User: How can a binder grip a mostly helical site that mixes aromatic rings and small hydroxyl groups with positively charged arginines? The target is a Deinococcus tetratricopeptide repeat protein, and the design is a 74-residue minibinder.

Target: MKPSLSAAADALHTAEQAWAAGKPQRARPQLEQALDLLTRLRPSQDRDALLARTHLGLHQLSEQAGQQGRSERHLRWGVSYARTAGDGAVRTYAQEMWNRWQSHSRQ

Starting binder: MSKKLSKKEKIKLLKKIAEEYLAFMKKNGLKEDYEIMKDRYEYAGDNLEILEALAINMAEHIEFYKIKKEKKEN

This is the structural model for those sequences.
Amino acid sequence: MKPSLSAAADALHTAEQAWAAGKPQRARPQLEQALDLLTRLRPSQDRDALLARTHLGLHQLSEQAGQQGRSERHLRWGVSYARTAGDGAVRTYAQEMWNRWQSHSRQ
Amino acid sequence: MSKKLSKKEKIKLLKKIAEEYLAFMKKNGLKEDYEIMKDRYEYAGDNLEILEALAINMAEHIEFYKIKKEKKEN
């Protein structure tokens, strides 16, 4: 599949719908596809917004699966991309997830 | 840093800091982080807001590495 922001956004949307439906096994391959497509695109603020959302989704999946190292790494990258996304809503969401994770995991 | 810097001086300082952080990542085997951050740094150009965000990002990645290394050694 040729990488584009549109193709990555479609995969991400599909993954978010699958997650909301309680189907993480269907969400994960779509998140991984979104990540692969996005990493092949040139840097941009629109790309960073999608990367932030994608990493945060993979964080949630990894957390649910008990994959602590992967969960933390995805959260850190999600926050990182959110800072350069130019989208206040994405930045706020990433920060809230970071704060909750830190509060839960700081011991 | 007690004195106020111009925008141009801030950009120069942040570029120096970013390059120092990138060198640290490369030297310490953080290859994937280095390649990703290098591309983002090159994209940033002279954009002050993006350079500020990247400095924070790189500092956090380095600090996380240092904490993990200390725990492993202890």

Reply: The binder's second helix sets Asp33, Ile36 and Met37 against target Trp77, and Tyr43 against target Pro43 and Ser44. Binder Arg40 hydrogen-bonds to target Ser80 and Thr84. From the binder's third helix, Asn57 hydrogen-bonds to target Ser80 and Arg83, and Glu60 forms a salt bridge with that arginine. All structures and outcomes here are computed, not measured.

User: What does N57L+F64L do to affinity?

Reply: It sharply reduces predicted affinity. Binder Asn57 supplied hydrogen bonds, and Phe64 lay against target Glu72 and Arg76; the mutant has no reliable placement. Leucine's side chain cannot hydrogen-bond, a plausible cost, though either mutation could be responsible.

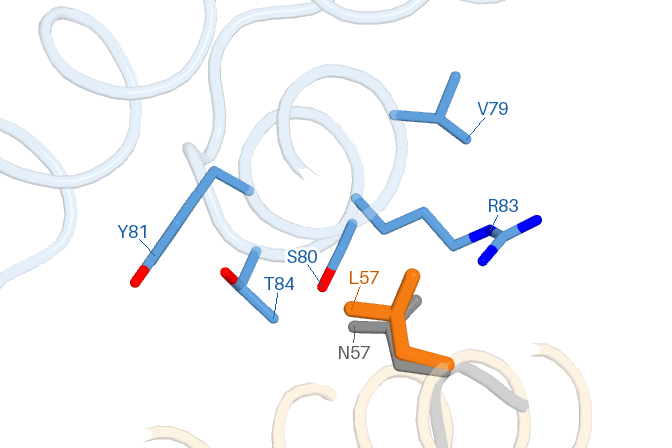
N57L near target Ser80 and Arg83, with the old side chain gray, the new one orange and target residues blue. Only one of the repeated predictions is pictured each time, with dashes for its possible hydrogen bonds; the text goes by what most predictions agree on, which may be fewer bonds.

User: Would I36V+Y43F outcompete the starting design?

Reply: No, it is predicted to lose badly, with no dependable binding geometry. It shortens the side chain on target Trp77 and removes a hydroxyl near target Pro43 and Ser44, and these effects cannot be separated.

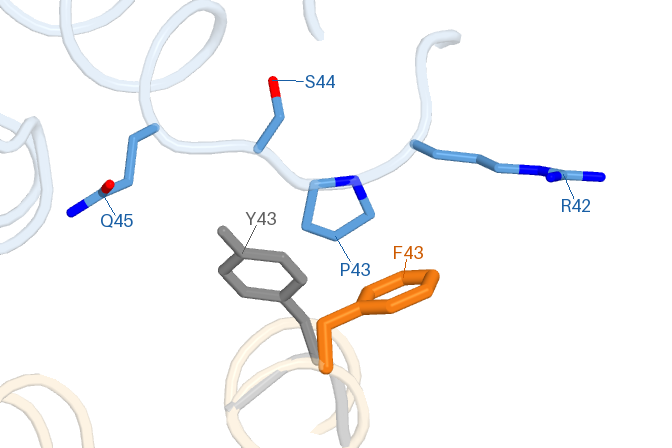
Y43F overlaid on the earlier pose, beside target Pro43 and Ser44.

User: Does F64K make this a weaker binder?

Reply: Yes, weaker in the prediction. Lysine keeps the contact with target Arg76 but loses Glu72. Placing one positive charge beside another may be the problem.

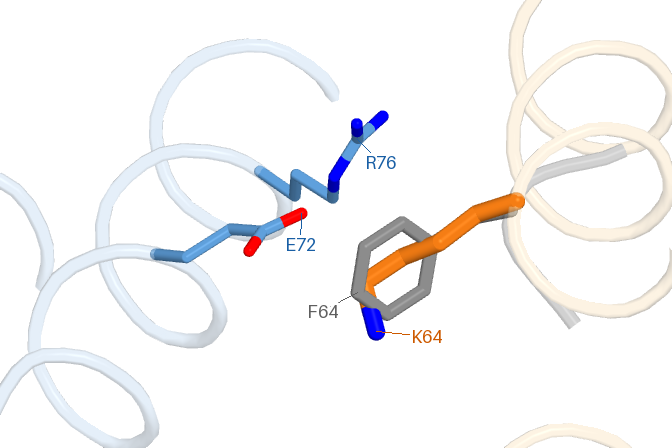
F64K with target Glu72 and Arg76.

User: How does A53V+I56V affect affinity?

Reply: Predicted affinity falls steeply, and the binder's position becomes uncertain. Both original residues touched target Arg83. Valine adds bulk at one position, removes it at the other and is a mediocre helix former, any of which might spoil the fit.

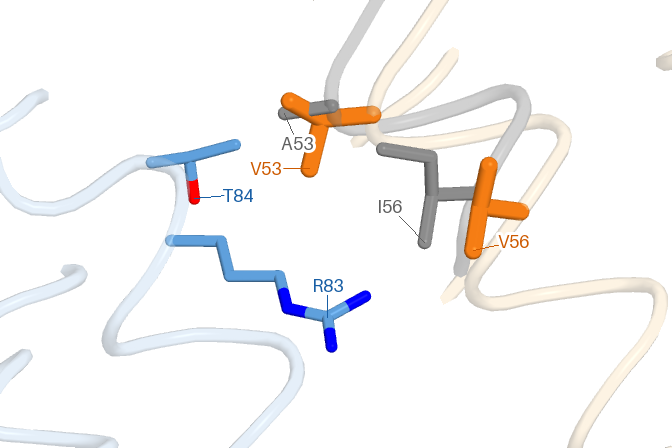
A53V+I56V with target Arg83 and Thr84.

User: Would I36Y+N57V beat the starting design?

Reply: No, it is expected to lose heavily, and no clear docking emerges. Tyrosine may crowd target Trp77, where isoleucine fitted, while valine cannot replace asparagine's bonds to target Ser80 and Arg83.

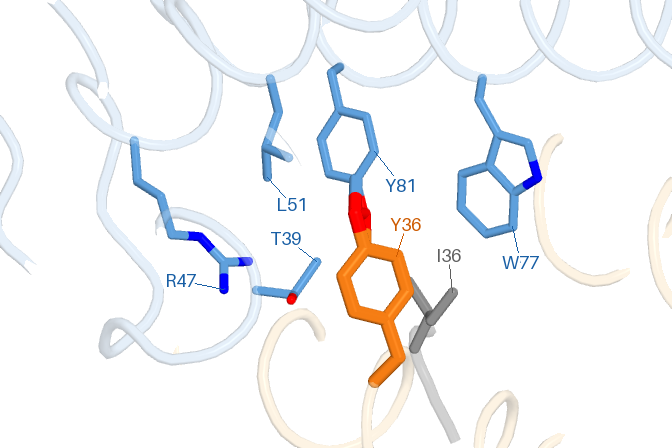
I36Y with target Trp77 and Tyr81.

User: Does Y43S+I56R weaken binding?

Reply: Yes, predicted binding is much weaker, with no trustworthy arrangement. Serine removes the ring resting on target Pro43 and Ser44, and the new arginine could repel target Arg83, which isoleucine touched.

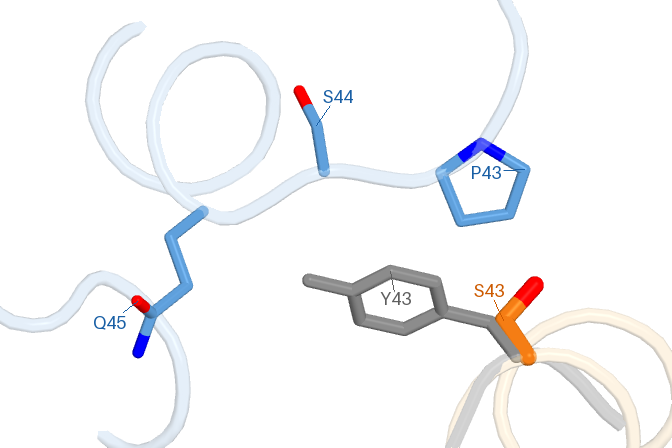
Y43S overlaid on the earlier pose, near target Pro43, Ser44 and Gln45.

User: What happens to affinity with D33Y+R40S?

Reply: Computed affinity drops greatly, leaving the new contacts unresolved. Serine is probably too short to reach target Ser80, Tyr81 and Thr84 as binder Arg40 did, although added bulk beside target Trp77 may also hurt.

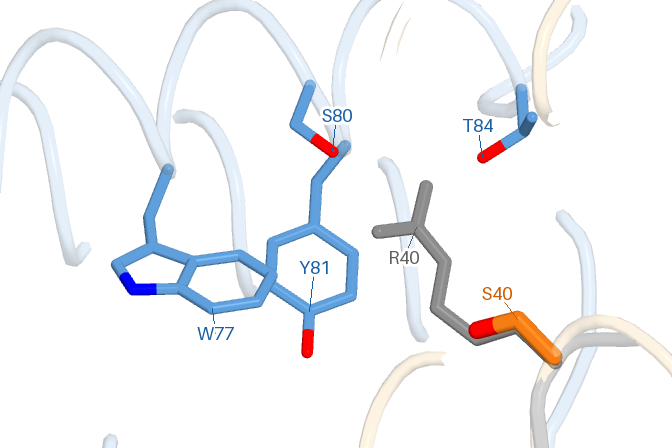
R40S overlaid on the earlier pose, with target Ser80, Tyr81 and Thr84.

User: Would E49M outcompete the starting design?

Reply: No, it is predicted to lose. Binder Glu49 only grazed target Arg91, yet the mutant cannot be placed reliably. Lost charge attraction is possible, but the contacts explain little.

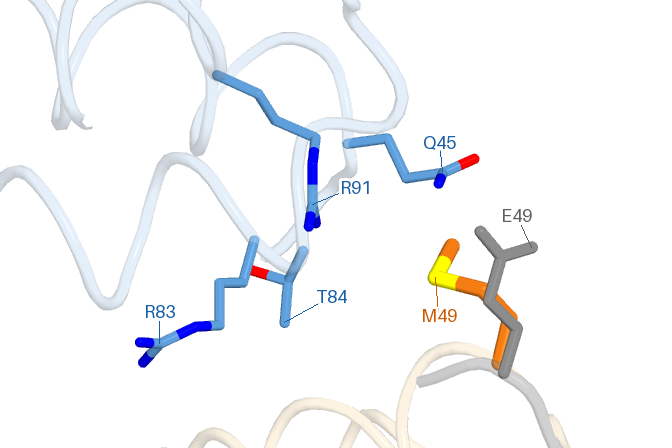
E49M with target Gln45, Arg83 and Arg91.

User: Does F64A make the binder weaker?

Reply: No, it is predicted to be stronger, and becomes the best design so far. Alanine touches target Arg76 and gives up Glu72, just as lysine did. Their opposite outcomes suggest that a small, neutral, helix-favoring residue suits this spot.

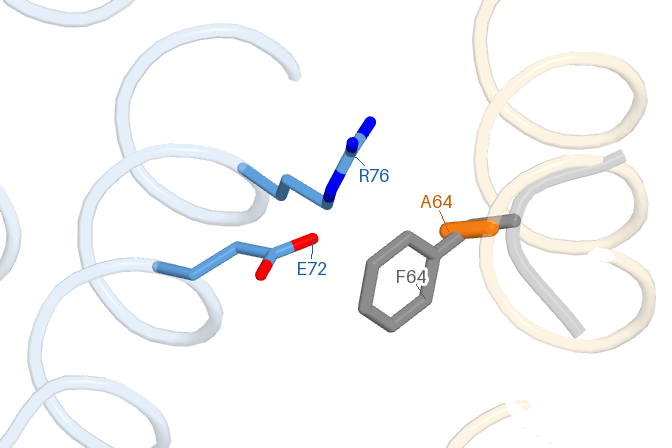
F64A with target Glu72 and Arg76.

User: What does adding L30M+D39A do to affinity?

Reply: It raises predicted affinity, and both mutations are kept. Before and after, binder loop residue 30 makes no lasting target contact and residue 39 merely brushes target Pro43, so the contacts do not explain the gain.

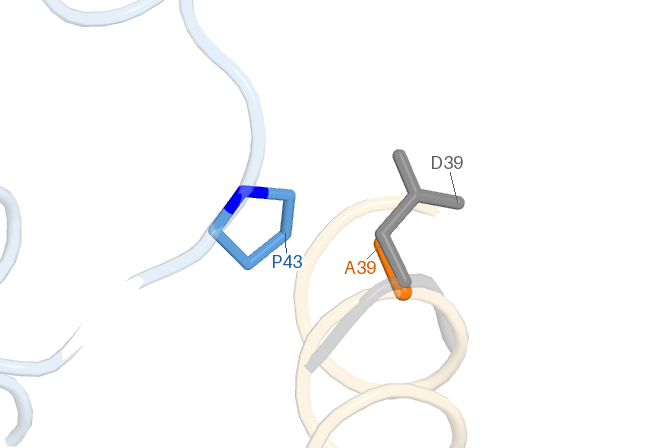
D39A beside target Pro43.

User: Would D33S+Y43I outcompete the best design so far?

Reply: No, it is predicted to fall far behind, without a settled position. In the best design so far, binder Asp33 forms a salt bridge with target Arg73, while Tyr43 touches target Pro43 and Ser44 and hydrogen-bonds to Asp48. The replacements lack the charge, ring and tyrosine hydroxyl involved.

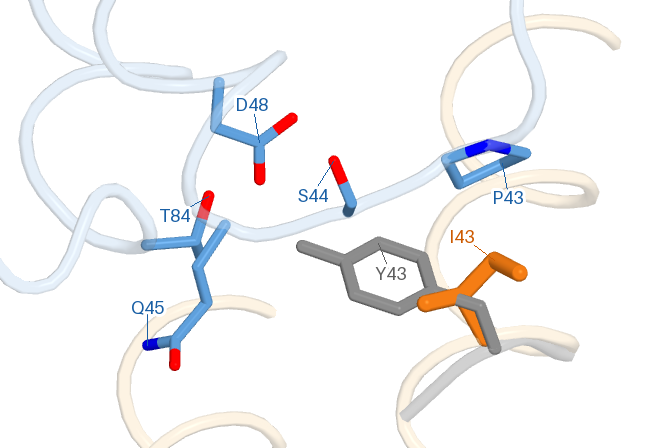
Y43I overlaid on the earlier pose, with target Pro43, Ser44 and Asp48.

User: Does I56L+M58L weaken binding?

Reply: No, modelled binding strengthens, and both are carried forward. Binder residue 56 still rests on target Arg83, residue 58 still has no stable target contact, and binder His61 gains a hydrogen bond to target Ser80. The helix may sit better, though neither mutation can take sole credit.

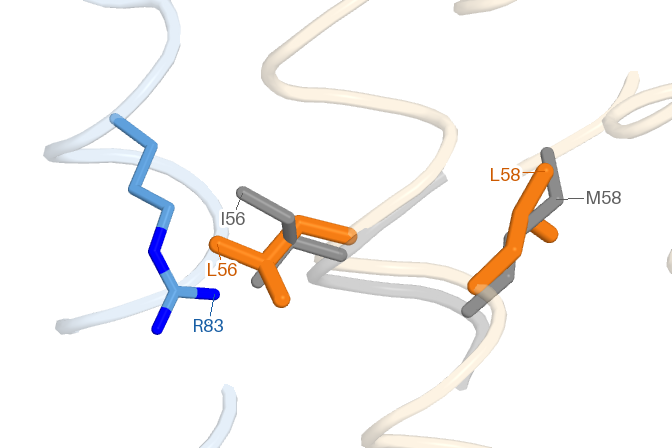
I56L+M58L with target Arg83.

User: How does D33E+E70A change affinity?

Reply: Predicted affinity stays about the same, so neither is kept. Glutamate preserves the negative charge and the contact with target Trp77, while binder position 70 has no consistent partner on the target either way.

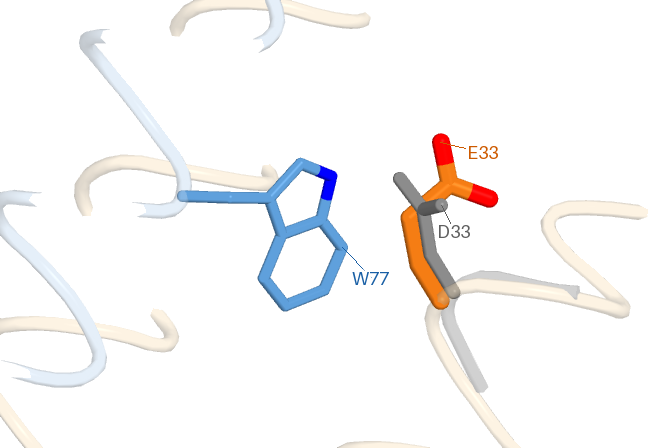
D33E beside target Trp77.

User: Would Y43V+N57L beat the best design so far?

Reply: No, it is expected to lose by a wide margin, and its docking is uncertain. It removes both the ring against target Pro43 and Ser44 and the amide bonded to target Ser80 and Arg83; either loss could matter.

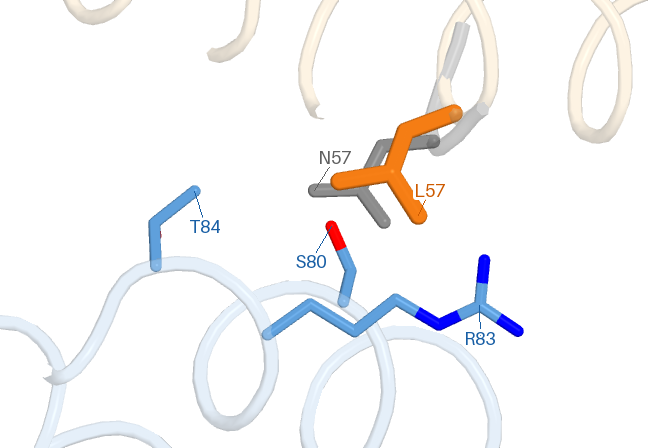
N57L with target Ser80, Arg83 and Thr84.

User: Is D33V a weaker binder?

Reply: Yes, far weaker by prediction, with no credible placement. Aspartate and glutamate both sit comfortably against target Trp77, so valine's missing charge or its branching next to the helix backbone may be responsible.

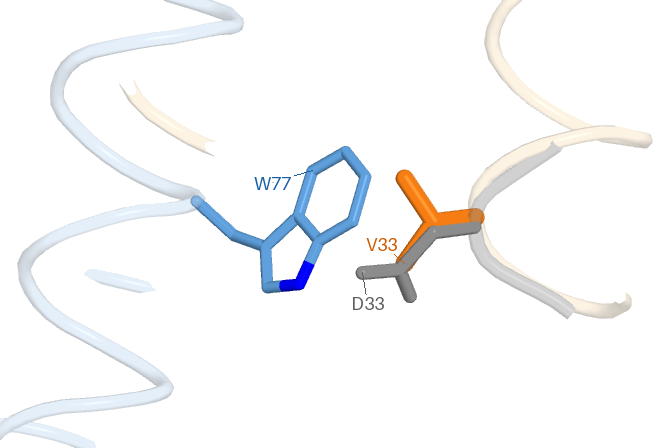
D33V overlaid on the earlier pose, beside target Trp77.

User: What does L56E do to affinity?

Reply: It reduces predicted affinity. Yet glutamate keeps touching target Arg83 and adds a salt bridge to it, while binder Tyr43 gains a hydrogen bond to the backbone of target Gln45. With binder Glu60 already pairing with that arginine, a second acid may not repay the cost of shedding water.

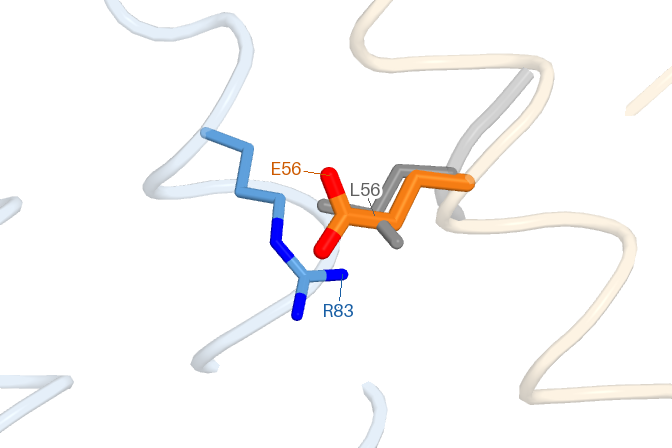
L56E beside target Arg83.

User: Would K4N+D33E outcompete the best design so far?

Reply: Plausibly not; they are predicted to be evenly matched, and the pair is not kept. Binder loop position 4 holds no regular target contact in either form, and glutamate again takes aspartate's place against target Trp77.

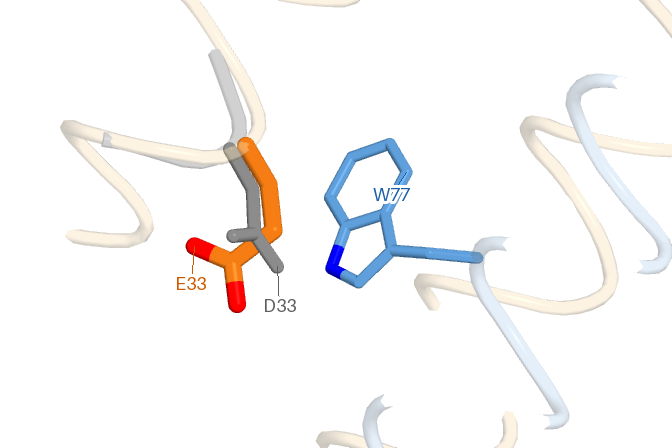
D33E with target Trp77.

User: Does I36V+R40K weaken binding?

Reply: Yes, computed binding is far weaker. Binder Val36 touches target Trp77 and now Tyr81, while Lys40 retains Tyr81, Thr84 and the Ser80 backbone on the target. However, the bond to that serine's side chain disappears, as does binder Leu54's contact with target Thr84. Lysine may not reproduce arginine's broad hydrogen-bonding group, but valine could share the blame.

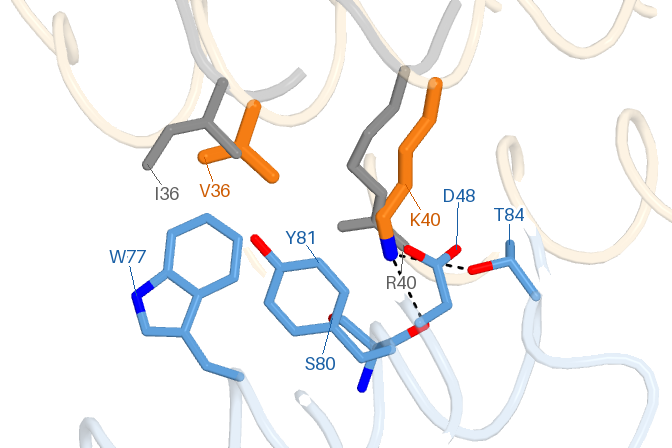
I36V+R40K with target Trp77, Ser80, Tyr81 and Thr84.

User: What does E70A alone do to affinity?

Reply: It leaves predicted affinity essentially unchanged and is not adopted. Neither side chain engages the target persistently.

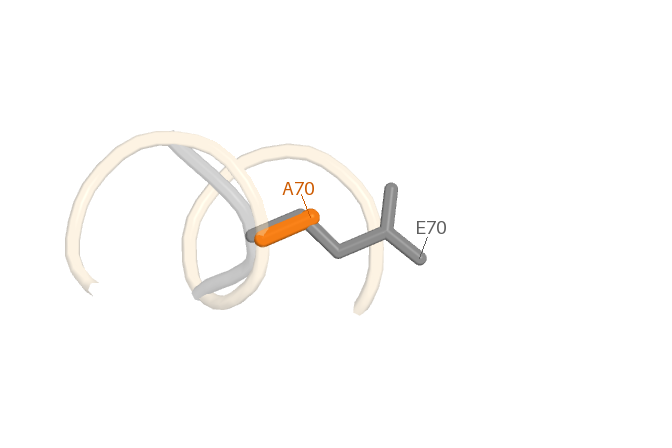
E70A, with no target residue near enough to draw.

User: Which design is best overall?

Reply: The one carrying L30M+D39A+I56L+M58L+F64A. It is predicted to bind far better than the start, with a confidently modelled interface.

Final binder: MSKKLSKKEKIKLLKKIAEEYLAFMKKNGMKEDYEIMKARYEYAGDNLEILEALALNLAEHIEAYKIKKEKKEN

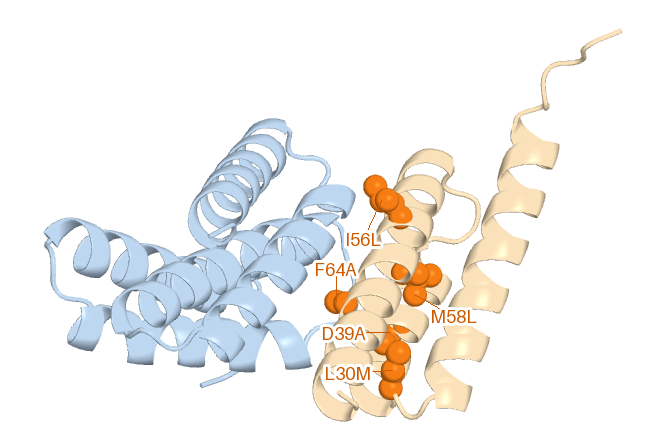
The final complex, with the target pale blue, the binder pale orange and mutated side chains as orange spheres.

User: What does this target want from a binder?

Reply: The predictions favor a polar center, with binder Arg40, Asn57 and His61 hydrogen-bonding around target Ser80, and Glu60 pairing with target Arg83. Around it, they favor keeping binder Ile36 and Met37 on target Trp77, and Tyr43 on the target's loop. Support for individual residues is limited, since binder positions 36, 40, 43 and 57 change only in pairs, and 37, 60 and 61 never change.

They also favor an acidic residue at binder position 33, a small neutral one at 64, glutamate retained at 49, and nonpolar Ala53 and Leu56 against target Arg83. They disfavor valine at 33, lysine at 64 and glutamate at 56, along with mutants that replace binder Arg40 or Tyr43 or make position 57 hydrophobic.